A minibinder against a Mur ligase C-terminal domain

The surface covered by this binder ran from the edge of a beta sheet, across a hydrophobic patch, to a neighbouring helix, with arginines around its rim. It belonged to a Mur ligase C-terminal domain-containing protein from Verrucomicrobiota. Nothing was measured in a laboratory: structures and outcomes alike were computed predictions.

Target sequence: MAECRPAPMRMQVWTAKGVRVLDDAYNANADSMVAALETLKEFPCAGRRVAVLGDMAELGPHSAEAHAEVGRRAAELRVDHLFAVGKMAGVMGAAARAAGLMIVIELGEVETAANALKRFVGPGDVVLIKASRASRLERVSEVLRDENSKK

Starting binder, 90 residues: EEEEEEELLDNLAKLMDLIEEINRDGRITPDQRRRLLRILRALLGADPDAFAEASRNYLRFRARGMNITFFLKSRELEEEIREVIEEAEQ

Co-folded model of the target and the binder:
Amino acid sequence: MAECRPAPMRMQVWTAKGVRVLDDAYNANADSMVAALETLKEFPCAGRRVAVLGDMAELGPHSAEAHAEVGRRAAELRVDHLFAVGKMAGVMGAAARAAGLMIVIELGEVETAANALKRFVGPGDVVLIKASRASRLERVSEVLRDENSKK
Amino acid sequence: EEEEEEELLDNLAKLMDLIEEINRDGRITPDQRRRLLRILRALLGADPDAFAEASRNYLRFRARGMNITFFLKSRELEEEIREVIEEAEQ
């Protein structure tokens, strides 16, 4: 789905099998993650609000703090299911749990996350996908778009 | 191996739906308890390293590099679910 023309619009929005996807992989720092979560909160949603968040790269000594902030904000912004994917998934997930997020899923591998998400989401759900480009989180988008593999 | 992952993920999806149902109800009915026991047996039996526990207001399941936690709305639900976990482990 090609909604990327103009360049300033970073989030791409598409639908697969009744699931609306907010695909936002252009940058990944705490501020941009929180802005995306705010968009998810306000996006029309009949089902569950799901956030699939990967590692933020190149944060140096601030990495743990940034990932914890994002996890906490996901809970405060009323995400229903958080998929925390990557090396910092534990930090993000712990902060989300401490802030009361209902279902937190921590995974180290993107392929497992993609397969789980495909089985967990359904019509009416809205899914935010965001991480640094190095996280390879586009695999989640590929799996959700696969018209021949829904089982 | 792929069939095993698919079965694991299917049972996890059922667990997610059931826990949300239980939290919404605020109690565990006999039918829900039977379904929970069946799901937990399937999850714990599929992987010898699989792990489940109920504590600190959460149900946690861990297997195959995945860690999933489900908030439990009351200590009463936590205690009941802990008993079902113990039964699923034999």
């Amino acid at each position: 789905m090609a909604e990327c023309r103009p360049a300033p619009m970073r989030m791409q929005v598409w639908t697969a099998k009744g699931v609306r996807v907010l695909d936002d992989a252009y940058n990944a720092n705490a501020d941009s993650m929180v802005a995306a979560l705010e968009t998810l909160k306000e996006f029309p949603c009949a089902g569950r609000r799901v956030a699939v968040l990967g590692d933020m790269a190149e944060l140096g000594p601030h990495s743990a703090e940034a990932h914890a902030e994002v996890g906490r904000r996901a809970a405060e912004l009323r995400v229903d299911h958080l998929f925390a994917v990557g090396k910092m998934a534990g930090v993000m997930g712990a902060a989300a749990r401490a802030a009361g997020l209902m279902i937190v899923i921590e995974l180290g591998e993107v392929e497992t996350a993609a397969n789980a998400l495909k089985r967990f989401v359904g019509p009416g759900d809205v899914v935010l996908i965001k991480a640094s480009r190095a996280s390879r989180l586009e695999r989640v988008s590929e799996v959700l778009r696969d018209e021949n593999s829904k089982k | 191996e792929e069939e095993e992952e698919e079965e694991l993920l299917d049972n996890l999806a059922k667990l997610m739906d059931l826990i949300e149902e239980i939290n919404r109800d605020g109690r565990i009915t006999p039918d829900q308890r039977r379904r929970l026991l069946r799901i937990l047996r399937a999850l714990l039996g599929a992987d010898p390293d699989a792990f489940a526990e109920a504590s600190r207001n959460y149900l946690r399941f861990r297997a195959r590099g995945m860690n999933i936690t489900f908030f439990l709305k009351s200590r009463e639900l936590e205690e009941e679910i802990r008993e079902v976990i113990e039964e699923a482990e034999q």

The binder's first helix laid L9, L12, A13 and M16 over the region around target F120, while E6 and D10 paired with target R119, and D17 and E20 with target R48. Its third strand, positions 66 to 71, made backbone hydrogen bonds to target M102, V104 and E106. Each trial mutated the best binder so far, the incumbent, and was judged against it.

The first trial concerned A to F at position 13 and Y to A at 58. Together they greatly hurt predicted binding. F13 reached beyond target F120 to F83, A116 and R119, but binder L12 left F120 and both salt bridges to target R48 disappeared, suggesting that the ring displaced the helix. On the second strand, A58 gave up the tyrosine's hydrogen bond to the target R97 backbone.

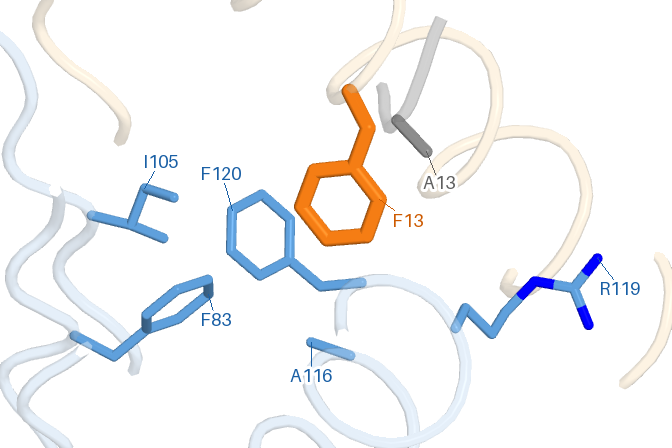
A to F at position 13, with the old side chain gray, the new one orange, and target residues including F83, R119 and F120 blue. The close-ups each come from a single predicted structure, whose polar contacts are dashed; the description keeps to bonds found in a majority of the models.

M to F at positions 16 and 66, T to S at 69 and F to W at 71 yielded a binder predicted to be looser. F16 touched target R48 in place of F120, and F66 touched target T112 in place of I105. Both rings thus traded hydrophobic partners for polar ones, a plausible cost, while S69 and W71 preserved the strand pairing.

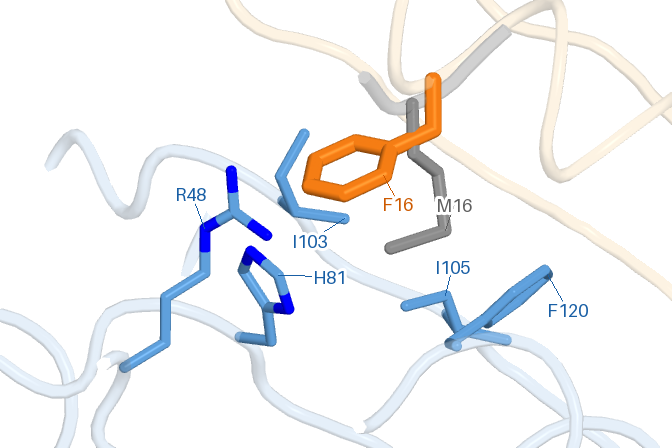
M to F at position 16, among target R48, H81, I103 and F120.

With L to F at position 9, L to D at 12, D to S at 17 and I to Y at 68, computed affinity declined steeply. The variant could not be placed reliably, so its contacts were unknown. L12 had rested on target F120, where burying a carboxylate would probably be costly.

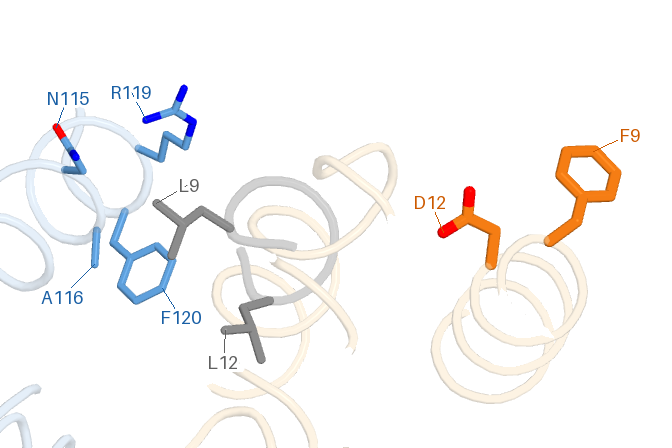
L to F at position 9 and L to D at 12, overlaid on the incumbent's pose near target N115, R119 and F120.

Next came E to L at position 5, L to F at 9, E to R at 20 and I to L at 68. The predicted verdict was a large loss. R20 set a positive charge beside target R48 where a salt bridge had been, a likely source of repulsion, and lost the hydrogen bond to target H81. L5 could not keep the hydrogen bond to target N115, although F9 added contact with target T112.

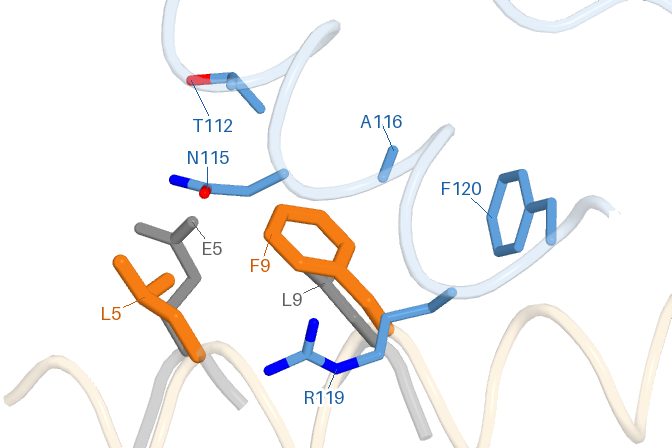
L to F at position 9 and E to L at 5, beside target T112, N115 and R119.

The fifth trial concerned E to R at position 5 and L to K at 12. The pair badly hurt modelled binding and left no dependable pose. E5 had hydrogen-bonded to target N115, and L12 had covered target F120. Lysine, like aspartate, may have been too polar for that aromatic surface.

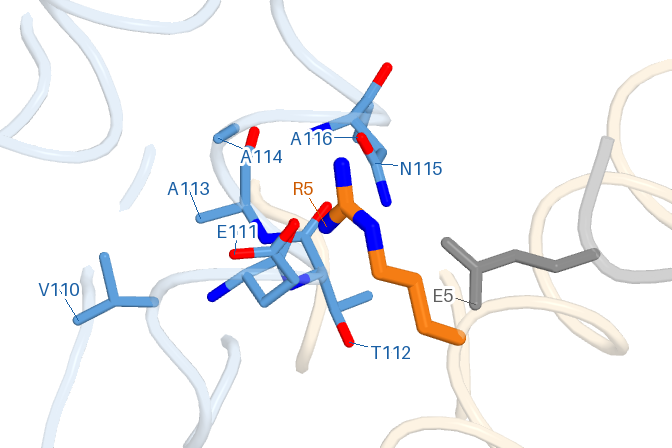
E to R at position 5, overlaid on the incumbent's pose near target E111, T112 and N115.

M to Y at position 16 and G to I at 65 yielded a far looser binder in the prediction. Methionine had lain against target H81, I103 and F120, while the loop glycine had grazed target E106 to G108. Either replacement might have crowded its site, but the pose was too uncertain to tell.

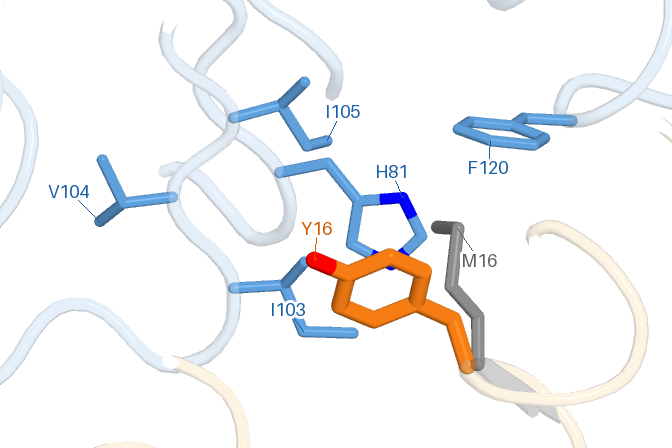
M to Y at position 16, overlaid on the incumbent's pose near target H81, I103 and F120.

For Y to T at position 58, N to S at 67, I to L at 68 and F to E at 70, computed affinity fell far below the incumbent's. No trustworthy arrangement emerged. The original residues had met target R97, E106, I105 and I103 respectively, and glutamate seemed a poor substitute for a ring lying on isoleucine.

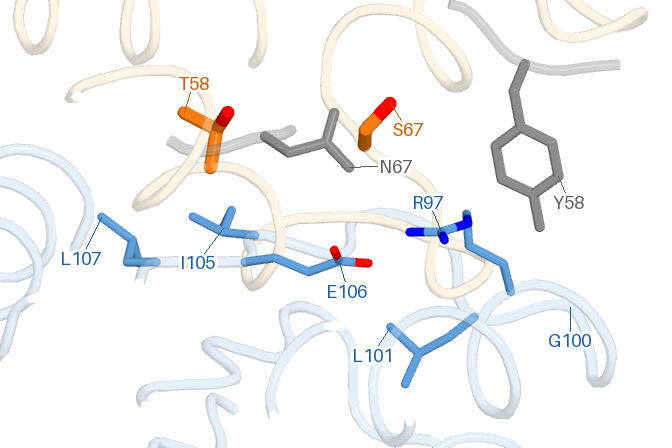
Y to T at position 58 and N to S at 67, overlaid on the incumbent's pose near target R97 and E106.

The eighth trial assessed E to I at position 6, M to I at 16, I to T at 68 and F to Y at 70. The verdict was a large predicted loss, again without a settled pose. Isoleucine could not replace the salt bridge from E6 to target R119, and threonine offered less hydrophobic surface where I68 had met target I105.

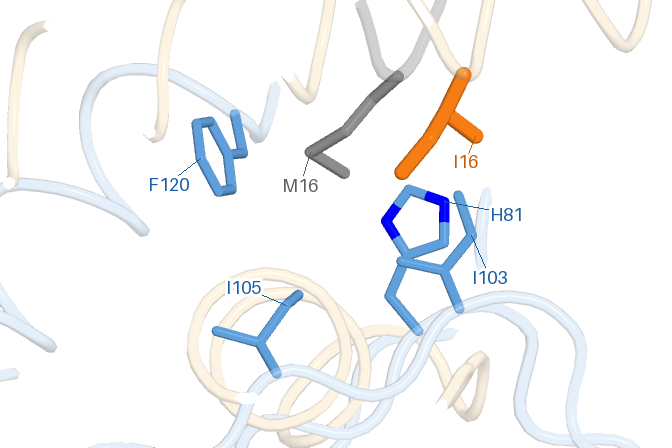
M to I at position 16, overlaid on the incumbent's pose near target H81, I103 and F120.

The ninth trial brought E to D at position 5, M to W at 16, I to L at 68 and F to Y at 71. These severely hurt predicted binding. W16 added target F83 and I105 to methionine's partners, but binder L12 lost target F120 and binder M66 lost target I105, as though the indole had intruded on its neighbours. The shorter D5 no longer held target N115.

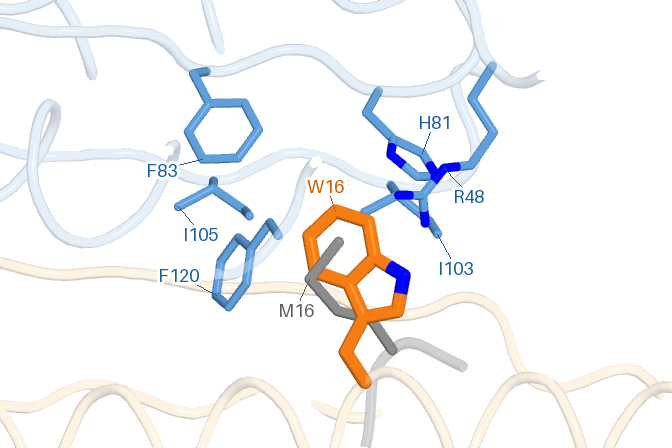
M to W at position 16, among target H81, F83, I103, I105 and F120.

A to R at position 13, M to I at 16, Y to Q at 58 and F to N at 71 yielded a binder predicted to be about equivalent to the incumbent, which stayed in place. R13 and I16 both lay on target F120. N71 added a hydrogen bond to the target L101 backbone, while Q58 lost the one to target R97, so gains and losses may have cancelled.

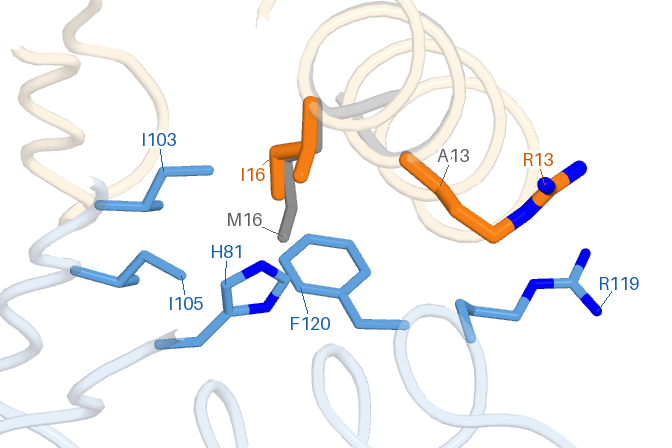
M to I at position 16 and A to R at 13, near target I103, R119 and F120.

With only M to I at position 16 and F to N at 71, computed affinity improved, and this variant became the incumbent. I16 released target H81 but kept I103 and F120, suitable partners for a compact aliphatic side chain. N71 retained the pairing with target M102 and added a hydrogen bond to the target G100 backbone. Neither mutation could be credited alone, but the previous trial's other two had apparently offset their joint benefit.

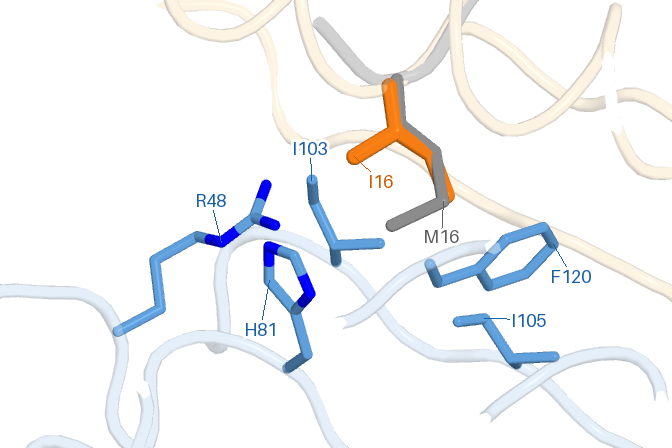
M to I at position 16, beside target H81, I103 and F120.

Then came L to S at position 9, A to F at 13, N to H at 67 and T to W at 69. The computed verdict was a heavy loss. Leucine had spanned target N115, A116, R119 and F120, whereas serine reached only R119, probably leaving the helices poorly packed. H67 lost a side-chain hydrogen bond to target E106, although W69 made one.

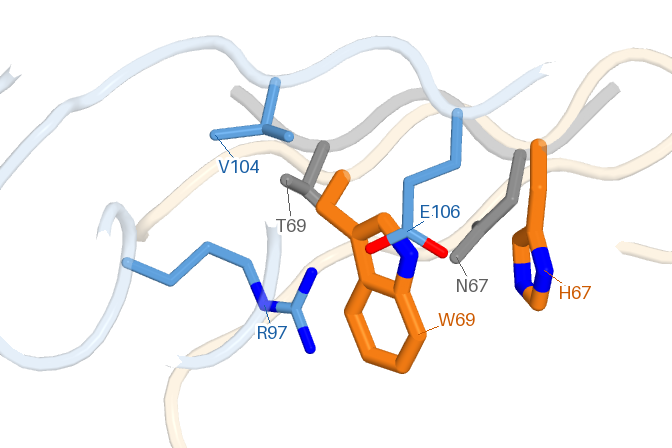
T to W at position 69 and N to H at 67, against target R97, V104 and E106.

The thirteenth trial concerned E to A at position 5, E to D at 6, M to L at 66 and F to Y at 70. They hurt predicted binding. The shortened helix residues lost the hydrogen bond to target N115 and a salt bridge to target R119, and binder N71 let go of target G100. These losses perhaps outweighed L66's added contact with target T112 and F120.

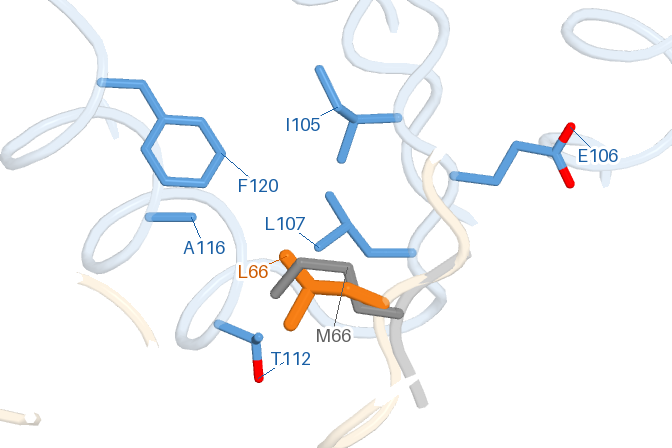
M to L at position 66, among target I105, L107, T112 and F120.

E to K at position 5, E to R at 6, D to S at 17 and Y to R at 58 yielded a binder expected to be looser. Salt bridges to target R119 and R48 were removed, while R6 approached target R119 and R58 approached target R97. Both new arginines kept their packing, which pointed to charge as a likely difficulty.

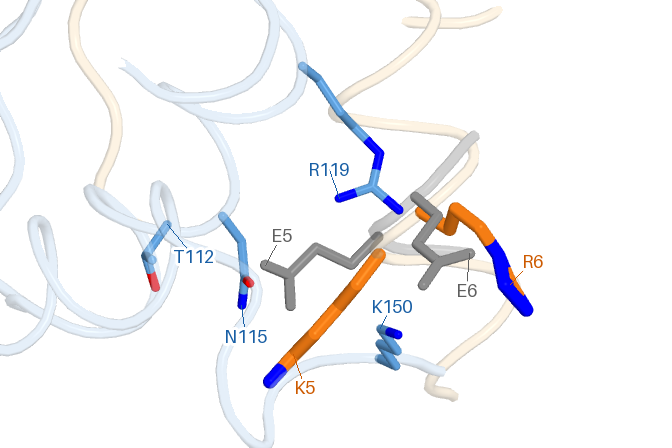
E to R at position 6 and E to K at 5, near target N115, R119 and K150.

With E to S at position 1, Y to E at 58, R to G at 64 and K to V at 73, computed affinity rose, and all four were carried forward in a new incumbent. The contacts explained little. E58 gave up a hydrogen bond and only grazed target R97, G64 and V73 brushed target T112 and M102, and binder M66 gained contact with that threonine. Removing two positive charges may have suited the arginine-rich surface.

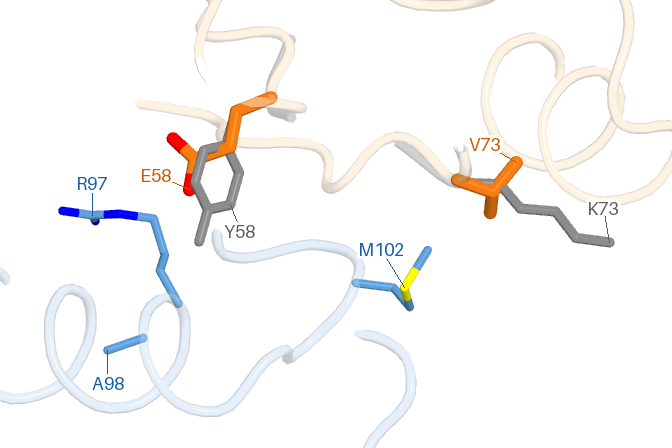
Y to E at position 58 and K to V at 73, near target R97 and M102.

The next trial assessed A to R at position 13, D to N at 17, R to A at 38 and M to L at 66. The predicted verdict was neutral, and the incumbent stood. R13 still lay on target F120, N17 held target R48 by a hydrogen bond in place of a salt bridge, and position 38 had no lasting contact. L66 exchanged target L107 and T112 for F120.

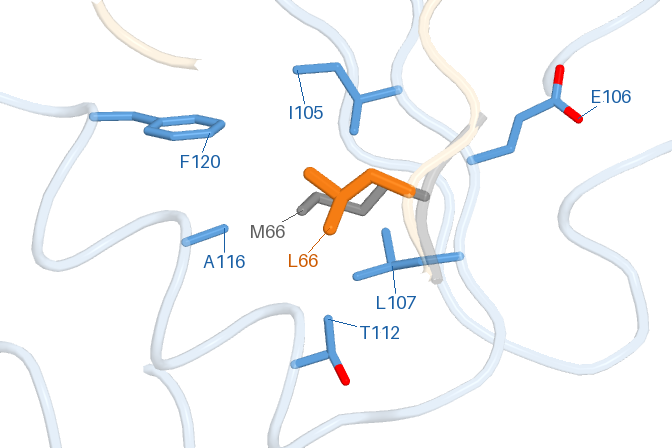
M to L at position 66, beside target I105, L107, T112 and F120.

The seventeenth trial brought L to V at position 12, E to D at 20, I to L at 68 and V to F at 73. They greatly hurt modelled binding. V12 still met target F120, and D20 kept its polar bonds but no longer lay against target I103. Binder M66 lost target T112 and I105. The latter loss recurred in every reliably placed variant carrying L68, hinting that leucine disturbed its neighbour.

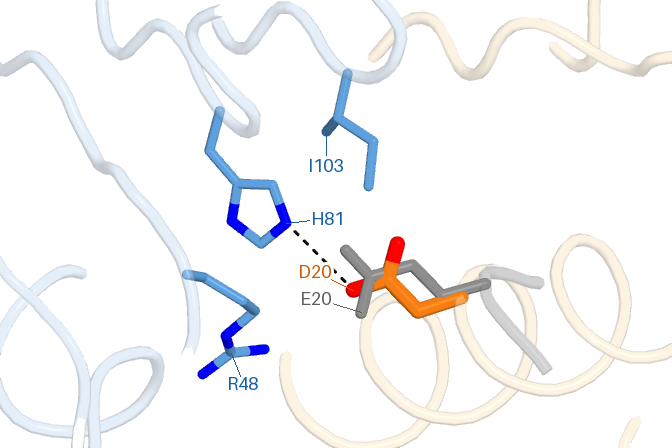
E to D at position 20, with target R48, H81 and I103.

E to R at positions 2 and 4, N to Q at 11 and E to V at 53 yielded a binder predicted to be on par with the incumbent, which was retained. None of these positions held the target before or after, which probably explained why even charge reversals were tolerated.

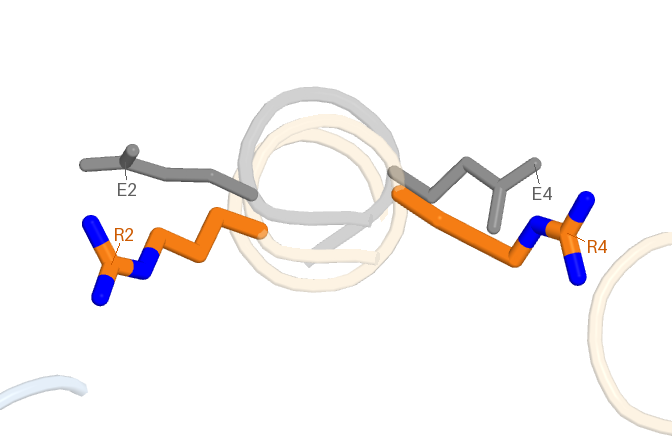
E to R at positions 2 and 4, with no target residue close enough to draw.

The best design was that of the fifteenth trial, predicted to bind far better than the start. It carried I16 and N71 together with S1, E58, G64 and V73.

Final sequence: SEEEEEELLDNLAKLIDLIEEINRDGRITPDQRRRLLRILRALLGADPDAFAEASRNELRFRAGGMNITFNLVSRELEEEIREVIEEAEQ

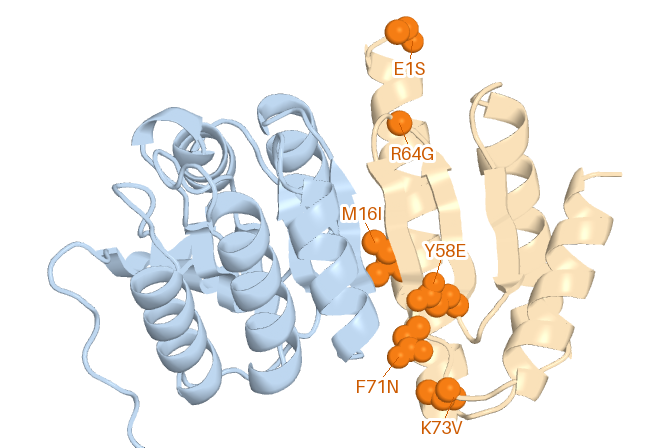
The final complex, with the target pale blue, the binder pale orange and side chains that differ from the start as orange spheres.

The predictions favored a helix with moderately sized hydrophobic residues around target F120: leucine at binder positions 9 and 12, isoleucine at 16, and alanine at 13, where arginine also seemed tolerated. Around them they favored acids, with E5 reaching target N115, E6 and D10 facing target R119, and D17 and E20 facing target R48. Along the sheet edge they favored backbone pairing through binder N67, T69 and N71, with hydrophobic M66, I68 and F70 covering target L107, I105 and I103.

Because the mutations came in groups, the features to avoid remained inferences. Predicted binding fell in every trial that put an aromatic ring at binder position 9, 13 or 16, a charge at 12, or anything but isoleucine at 68. It also fell whenever the glutamate at 5, 6 or 20 was replaced, even by aspartate, and when arginine at 6, 20 or 58 faced one of the target's own.